# Reading a nanobody interface through side-chain swaps

The target was a helix-turn-helix protein from the Terrabacteria group, possibly a single domain of it: MNAIELKCRREALGLSRDALADTLGVAEKSITRWEFGKNPPRDWSWIDSAMTRLEDYRERLVEELIAETLRVHEQAGAALMLTYASRGSFYRWLPEMEEPDMGDGIEVIPVELHRAATAEAARRLRVSHGLHAVIEAVPTPQEREGAGS

The starting binder was this nanobody: DVQLVESGGGLVQAGGSLRLSCAASGFISLGEIMYWGRQAPGKGREWVSDIIVRTDRTYYASSVKGRFTISRDNAKNTLYLQMNNLKPEDTALYYCVKSEPTLTYFTDVWGQGTQVTVSS

Co-folded model of the target and the binder:
């Protein structure tokens, strides 16, 4: 793997450099230096392995979103997918994403990955199934209670 | 199916204390948030406090922080709200909620609520 390949894979996952840095447990400036070809990592293999596991995770999530949306639509006529507007909301509802079981070199799953997967699932539903699903953010308990009166 | 039943409400003088309980009749999974809300007569609902079941992390509305404490007892499958230094403004119907989002919808269970009335 090389600098431009990392940039392409990061952008395809919908991740900022800051989000990828958090994911890999490195400083954001390390991502910047690697992608611009300055101070390349000593070994690309662990980064390649981590990126591959993130890409596999995202694809599984996209497939789950599509399958569940189609199932619910068939049973109830609804076409809704849920994602998260912020890091805070994401980790509040899914605290396991701050300690994911993703192997060495992945410290967290960032909310940007979930949002990118949701957008891709919606795109595939439109293109392959003619289904226009609505995407909504999961509200925190505070946001849910603040929606009234 | 899970049912939530609140108890421990009543009439109390300002400055007093109450402990609310929310008993769940089924199993609570670790992927959930439990929370207390309240609704005063003629007002909208207000979030009071929540607890993340997996981690026991807690969060509080600014109006109750330092006075109220949320907790749960794993063995009894029960959520608690210890309310100290109660004020007339705390008068409301208090209800507990169990919330679990899925990929495509929320699953919510609501209690009926328990009334708290704080007299001056």
């Amino acid at each position: 793997m090389n600098a431009i390949e990392l940039k392409c894979r990061r952008e395809a996952l919908g991740l900022s450099r800051d989000a990828l840095a958090d994911t890999l447990g490195v400083a954001e400036k390390s991502i910047t230096r690697w992608e611009f070809g300055k101070n390349p990592p000593r070994d690309w293999s662990w980064i390649d392995s981590a990126m591959t596991r993130l890409e596999d995770y995202r694809e599984r999530l996209v497939e789950e979103l599509i399958a569940e949306t189609l199932r619910v639509h068939e049973q109830a006529g609804a076409a809704l997918m849920l994602t998260y507007a912020s890091r805070g909301s994401f980790y509040r509802w899914l605290p396991e994403m701050e300690e994911p079981d993703m192997g060495d070199g992945i410290e967290v799953i960032p909310v940007e990955l979930h949002r990118a997967a949701t957008a891709e699932a919606a795109r595939r539903l439109r293109v392959s199934h003619g289904l226009h699903a609505v995407i909504e953010a999961v509200p925190t308990p505070q946001e849910r209670e603040g929606a009234g009166s | 199916d899970v049912q939530l039943v609140e108890s421990g409400g009543g009439l109390v003088q300002a400055g007093g204390s109450l402990r609310l309980s929310c008993a769940a009749s089924g199993f609570i999974s670790l992927g959930e948030i439990m929370y207390w809300g309240r609704q005063a007569p003629g007002k909208g609902r207000e979030w009071v406090s929540d607890i993340i079941v997996r981690t026991d992390r807690t969060y509080y509305a600014s109006s109750v922080k330092g006075r109220f404490t949320i907790s749960r007892d794993n063995a009894k499958n029960t959520l608690y709200l210890q309310m100290n230094n109660l004020k007339p403004e705390d008068t409301a119907l208090y209800y507990c909620v169990k919330s679990e989002p899925t990929l495509t919808y929320f699953t919510d269970v609501w209690g009926q609520g328990t009334q708290v009335t704080v007299s001056s």

All structures and binding effects described here came from computation, not from measurement. Residues are numbered sequentially along each chain, without an antibody numbering scheme.

The site had three parts. Target Glu64, Leu65, Glu68, Thr69 and Val72 formed a helical face that, together with the strand carrying Leu82, received the tip of the binder's CDR3 loop. Target Arg92, Trp93, Pro95 and Glu96 formed a patch contacted by all three CDR loops. The target stretch from Val138 to Glu145 met both loop and framework residues.

Each variant was made from the parent sequence, meaning the best design up to that point, and was compared with it. Every swap was in the binder.

## The CDR3 tip and the polar contacts

Swapping threonine 104 to lysine decreased predicted affinity. At the CDR3 tip, Thr104 had rested against target Glu68 and Thr69, whereas the lysine variant could not be placed reliably on the target. A positive charge near a glutamate looks attractive, but a long, flexible side chain may have fitted this spot less well than compact threonine. The parent sequence was kept.

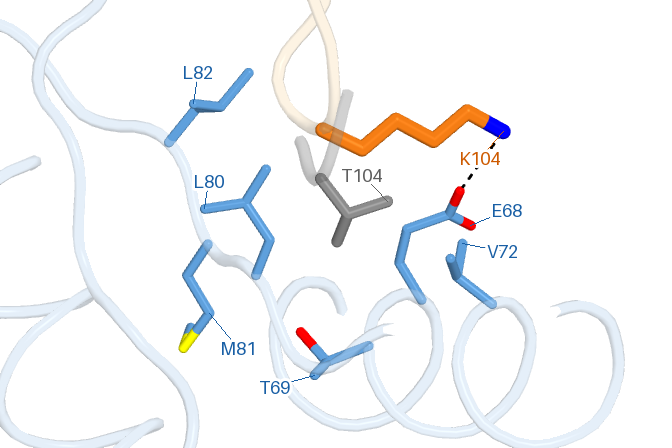
Threonine 104 to lysine, with the old side chain in gray, the new one in orange and target residues, including Glu68, Thr69 and Val72, in blue. Only one of the repeated predictions is pictured each time, with dashes for its possible hydrogen bonds; the text follows the consensus of the predictions, so the two can differ.

The next variant changed aspartate 50 to tyrosine and arginine 54 to isoleucine, both in CDR2, and was a poorer predicted binder. Asp50 had formed a salt bridge with target Arg92 and touched Pro141, while Arg54 had lain against target Pro95 and paired with Glu96. Neither new side chain could form a salt bridge, and no dependable binding arrangement emerged. Lost charge pairing was a plausible cause, though the two swaps could not be judged separately.

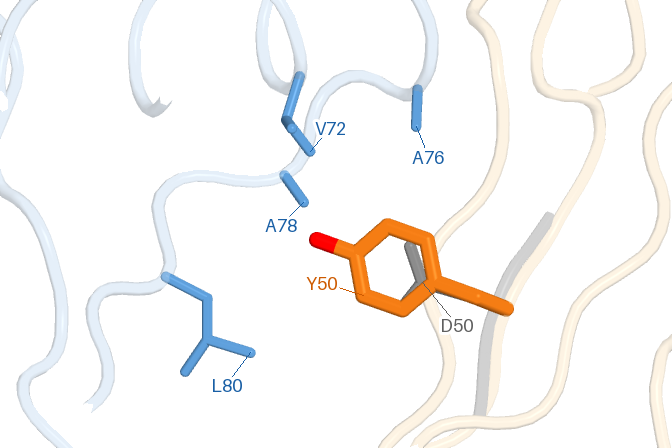
Aspartate 50 to tyrosine, with the old binder laid onto the new pose, near target Val72, Ala76, Ala78 and Leu80.

Changing tyrosine 35 to phenylalanine along with arginine 54 to leucine was predicted to weaken binding. In CDR1, Tyr35 had packed against target Pro141 and Glu145 and hydrogen-bonded to that glutamate. Phenylalanine kept the ring without its hydroxyl, and leucine removed the charge facing target Glu96. Either loss could have mattered, but the variant's position was too uncertain to show new contacts. Neither swap was kept.

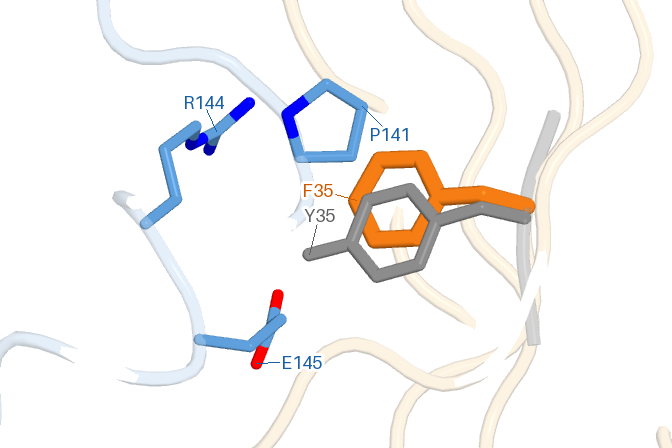
Tyrosine 35 to phenylalanine beside target Pro141, Arg144 and Glu145.

The swap of leucine 103 to valine left predicted affinity about the same. In CDR3, Leu103 had touched target Glu64 and Leu65, and the shorter valine touched Leu65 and Glu68. Both made a backbone-to-backbone hydrogen bond with target Leu82. That bond needs no particular side chain, which may explain the tolerance. The parent sequence retained leucine.

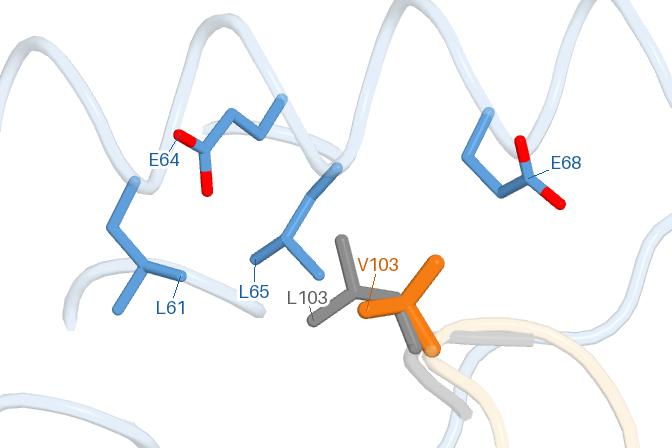
Leucine 103 to valine among target Leu61, Glu64, Leu65 and Glu68.

## The loops around target Arg92, Trp93 and Arg144

When CDR1 was altered by swapping glycine 31 to tryptophan, the modelled interface deteriorated. Gly31 had only grazed target Trp93, and the variant had no trustworthy placement. The large ring may have lacked room, or the loop may have needed the backbone freedom that glycine allows.

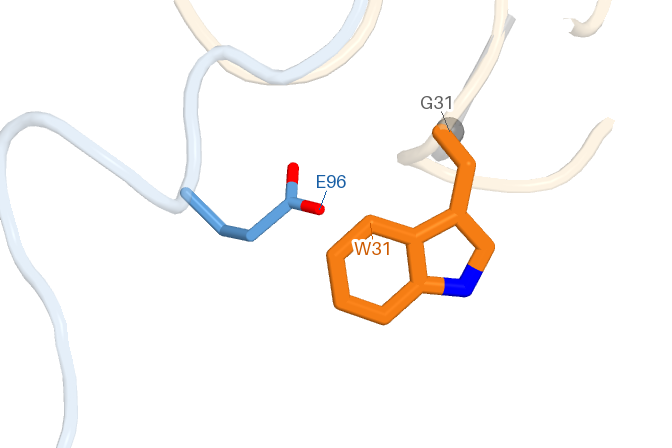
Glycine 31 to tryptophan, shown with target Glu96.

Two CDR3 swaps, threonine 104 to tryptophan and aspartate 108 to tyrosine, together produced a far poorer predicted binder. In the parent sequence, Thr104 sat on target Glu68 and Thr69, and Asp108 formed a salt bridge with target Arg144. The variant added bulk at one contact and removed charge from the other, and its binding geometry was unresolved. Both changes may have contributed, and both were dropped.

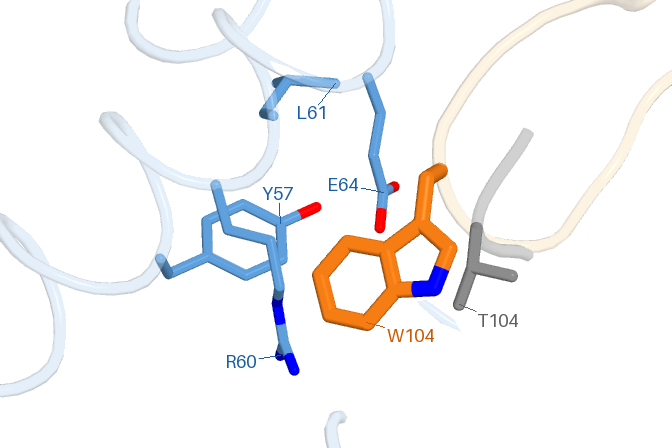
Threonine 104 to tryptophan, with the old binder superimposed on the new pose, near target Tyr57, Arg60, Leu61 and Glu64.

Changing tyrosine 59 to tryptophan made no appreciable difference to predicted binding. At this CDR2 position, either ring lay against target Arg92. Aromatic faces pack well on arginine, and the larger one apparently added little, so Tyr59 stayed.

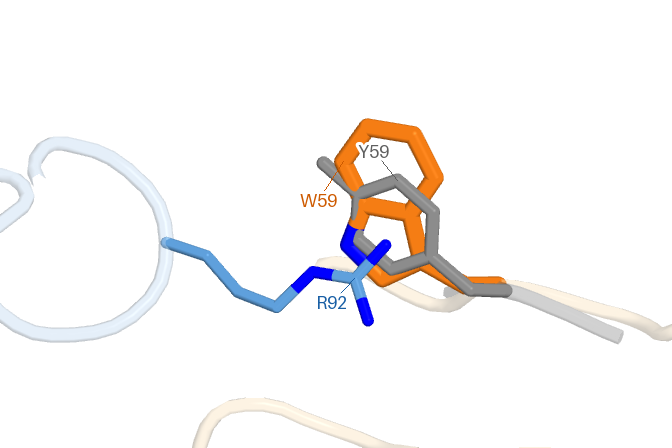
Tyrosine 59 to tryptophan next to target Arg92.

A swap of glycine 31 to leucine was predicted to diminish binding. Glycine's faint contact with target Trp93 gave way to a model too uncertain to interpret. Since leucine and tryptophan had both fared worse, the likely difficulty was added bulk or reduced loop flexibility in general.

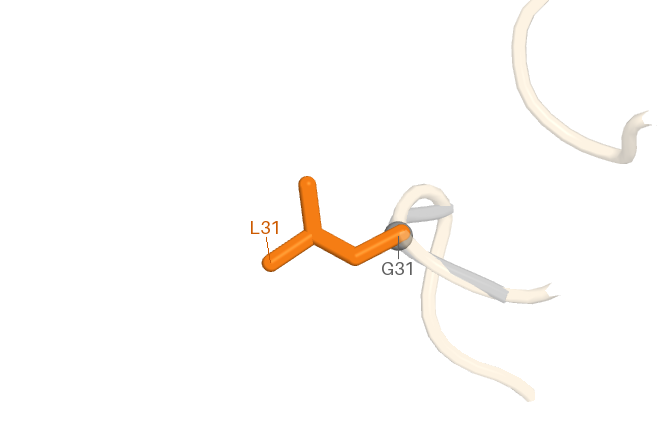
Glycine 31 to leucine, with the old binder laid onto the new pose and no target residue close enough to draw.

With aspartate 50 changed to tryptophan, predicted affinity decreased. Asp50 had paired with target Arg92 beside Pro141, and no reliable contacts could be assigned to its replacement. This swap came alone, so it gave more direct evidence that a small acidic residue suited the position better than a large aromatic one. The starting design remained the parent sequence.

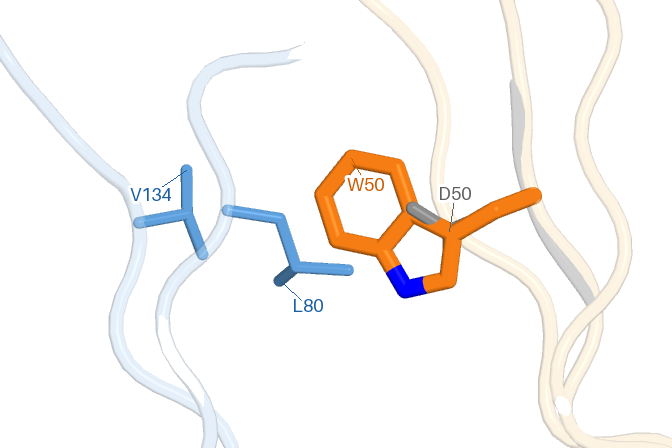
Aspartate 50 to tryptophan, with the old binder overlaid on the new pose, near target Leu80 and Val134.

## The surface of target Trp93 and Val138

Swapping phenylalanine 106 to leucine was predicted to boost binding greatly. In CDR3, Phe106 had packed against target Trp93, Val138 and Arg144, and leucine kept the contacts with Trp93 and Arg144. The contacts alone did not explain so large a gain. Perhaps a smaller, more adaptable hydrophobic side chain let the loop settle more comfortably than a rigid ring did. This variant became the parent sequence.

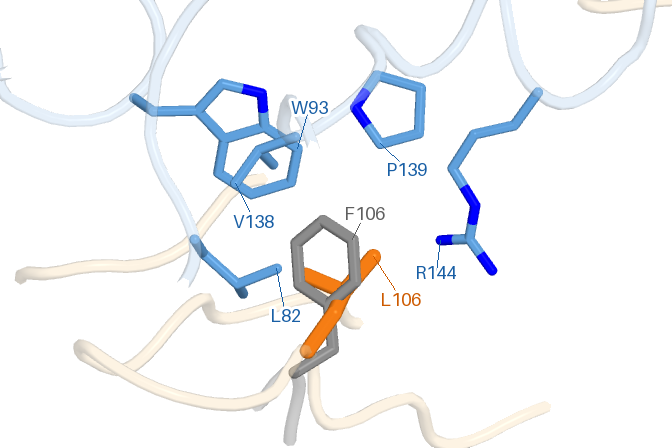
Phenylalanine 106 to leucine among target Leu82, Trp93, Val138, Pro139 and Arg144.

Proline 101 to valine and tyrosine 105 to glutamine came together in CDR3, and the modelled interface improved. Valine touched target Trp93 and Val138 just as proline had, while glutamine, like tyrosine in this parent sequence, only brushed target Val72 and Leu82. Elsewhere, binder Leu106 gained packing against target Val138, and binder Arg45 against target Glu145, while binder Arg54 lost its packing on target Glu96. A subtle repositioning may have been responsible, but neither swap could take the credit alone. Both were carried forward.

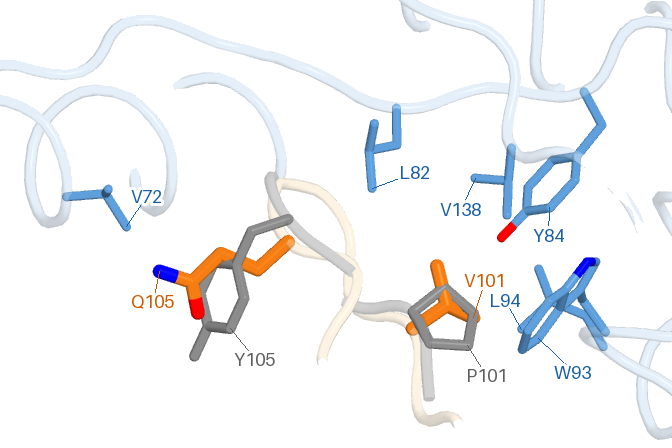
Proline 101 to valine and tyrosine 105 to glutamine, with target residues including Val72, Leu82, Trp93 and Val138.

The CDR1 swap of glutamate 32 to glycine increased predicted affinity. In the current parent sequence, Glu32 lay against target Trp93, whereas glycine made no persistent contact with the target. A contact is not always an asset: holding a carboxylate against a largely nonpolar surface can cost it favorable interactions with water. Removing that cost, or freeing the loop, may have helped. Gly32 joined the parent sequence.

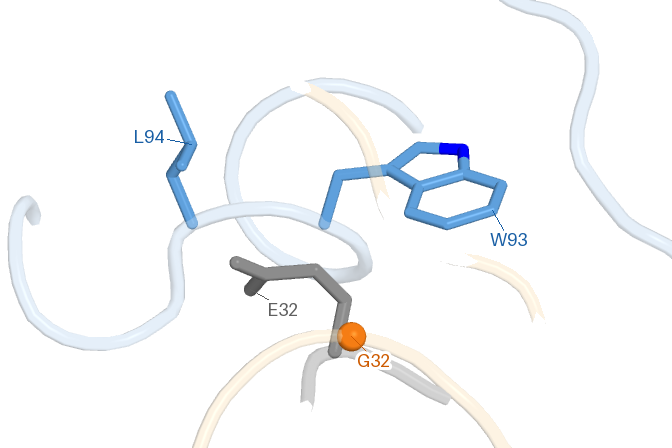
Glutamate 32 to glycine beside target Trp93 and Leu94.

## CDR2 beside target Pro95

A variant changing isoleucine 52 to glutamine was about as good a predicted binder as the parent sequence. Glutamine preserved the packing on target Arg92 and Pro95 and added hydrogen bonding to the backbone of target Tyr91 and Arg92. Meanwhile, binder Leu106 lost contact with target Pro139. The new bonds may only have repaid that loss and the cost of taking an amide out of water. Ile52 was retained.

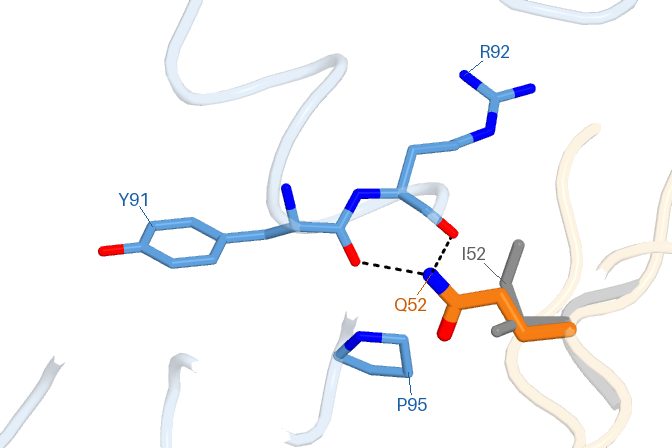
Isoleucine 52 to glutamine with target Tyr91, Arg92 and Pro95.

After a swap of arginine 54 to serine, predicted affinity was essentially unchanged. In this parent sequence, Arg54 rested on target Pro95 and Glu96 without a salt bridge. Serine scarcely reached Pro95, and binder Leu106 again lost target Pro139. Arginine stayed, but it appeared dispensable here. That cast suspicion on positions 50 and 35 in the earlier paired swaps, although those had used a different parent sequence and different replacements for Arg54.

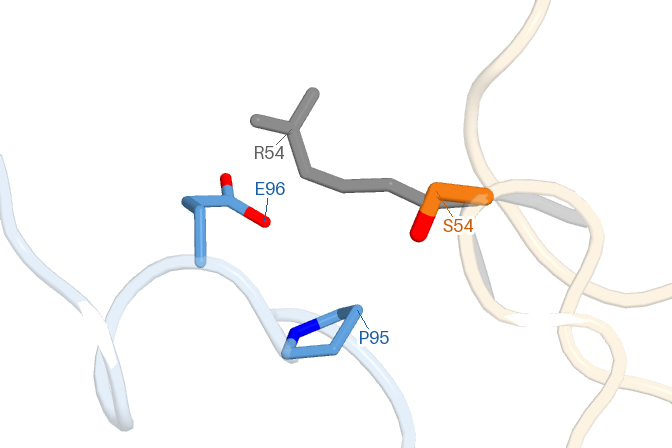
Arginine 54 to serine near target Pro95 and Glu96.

## The charged residues and their neighbors

Changing aspartate 108 to tyrosine, this time alone, was predicted to weaken binding severely. Tyrosine still packed on target Arg144, but the salt bridge was gone. That arginine also lost its hydrogen bond with binder Ser99 and its packing with binder Leu106. New framework contacts, from Glu46 to target Gly148 and from the Trp47 backbone to that of target Gly146, did not compensate. Asp108 probably held the arginine where other CDR3 residues could engage it, and it remained in the parent sequence.

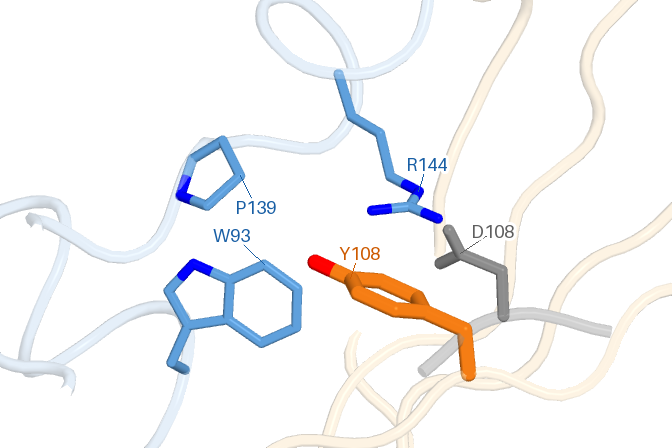
Aspartate 108 to tyrosine with target Trp93, Pro139 and Arg144.

When tyrosine 35 to asparagine was combined with threonine 104 to phenylalanine, the modelled interface deteriorated sharply. Asn35 still touched target Pro141 but lost both the packing and the hydrogen bond with Glu145. Phe104 lay on target Val72, whereas threonine had contacted Glu68. Binder Leu103 also lost target Leu65 and its backbone bond to Leu82, and binder Leu106 lost target Val138. The bulky ring may have displaced the CDR3 tip, but its effect could not be separated from that of Asn35. Neither swap was carried forward.

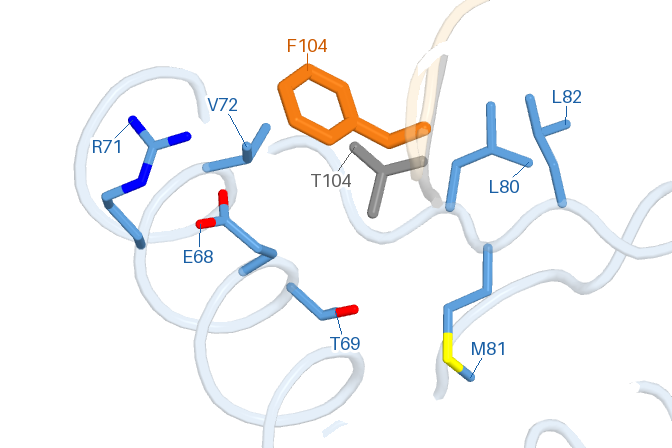
Threonine 104 to phenylalanine among target residues including Glu68, Thr69, Val72 and Leu82.

Pairing aspartate 50 to lysine with leucine 106 to alanine decreased predicted affinity steeply. Asp50 had formed its salt bridge with target Arg92, and Leu106 had nestled among target Trp93, Val138, Pro139 and Arg144. No convincing complex was obtained for the variant. Lysine could have repelled the arginine, and alanine could have left a gap, but their shares of the loss were unknown. The parent sequence stood.

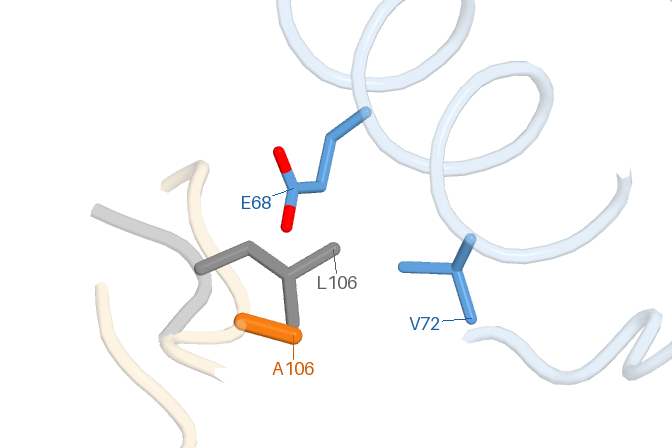
Leucine 106 to alanine, with the old binder laid onto the new pose, near target Glu68 and Val72.

## The whole interface

The best design overall had this sequence: DVQLVESGGGLVQAGGSLRLSCAASGFISLGGIMYWGRQAPGKGREWVSDIIVRTDRTYYASSVKGRFTISRDNAKNTLYLQMNNLKPEDTALYYCVKSEVTLTQLTDVWGQGTQVTVSS

It carried glutamate 32 to glycine, proline 101 to valine, tyrosine 105 to glutamine and phenylalanine 106 to leucine. It was a far better predicted binder than the starting design, and its interface was modelled with confidence.

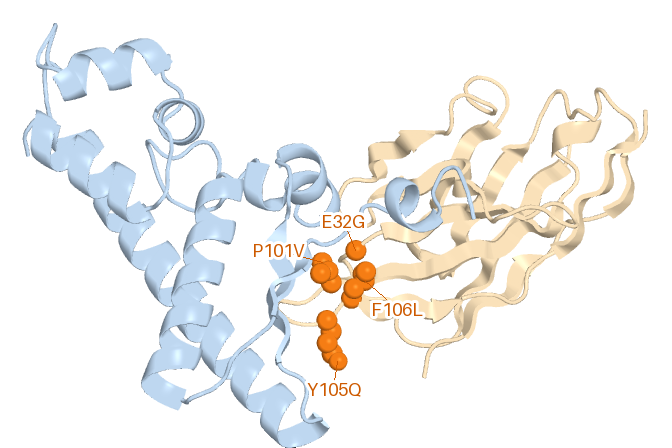
The whole final complex, with the target in pale blue, the binder in pale orange and the side chains that differ from the start as orange spheres.

The predictions favored a binder with small acidic side chains at positions 50 and 108, facing target Arg92 and Arg144. Against target Trp93 and Val138, they favored moderately sized aliphatic residues, most clearly Leu106, with Val101 supported only in combination with Gln105. The best design also met target Glu145 with Tyr35 and the framework residues Arg45 and Tyr95, although none of these was tested alone. Binder position 103 accepted leucine or valine, each keeping the backbone bond to target Leu82, and there was similar latitude for glutamine at 52, serine at 54 and tryptophan at 59.

Elsewhere in the binder, the predictions favored compact residues: glycine at 31 and 32, and threonine at 104. They argued against enlarging those positions, restoring the ring at 106, or trading either aspartate's salt bridge for aromatic bulk.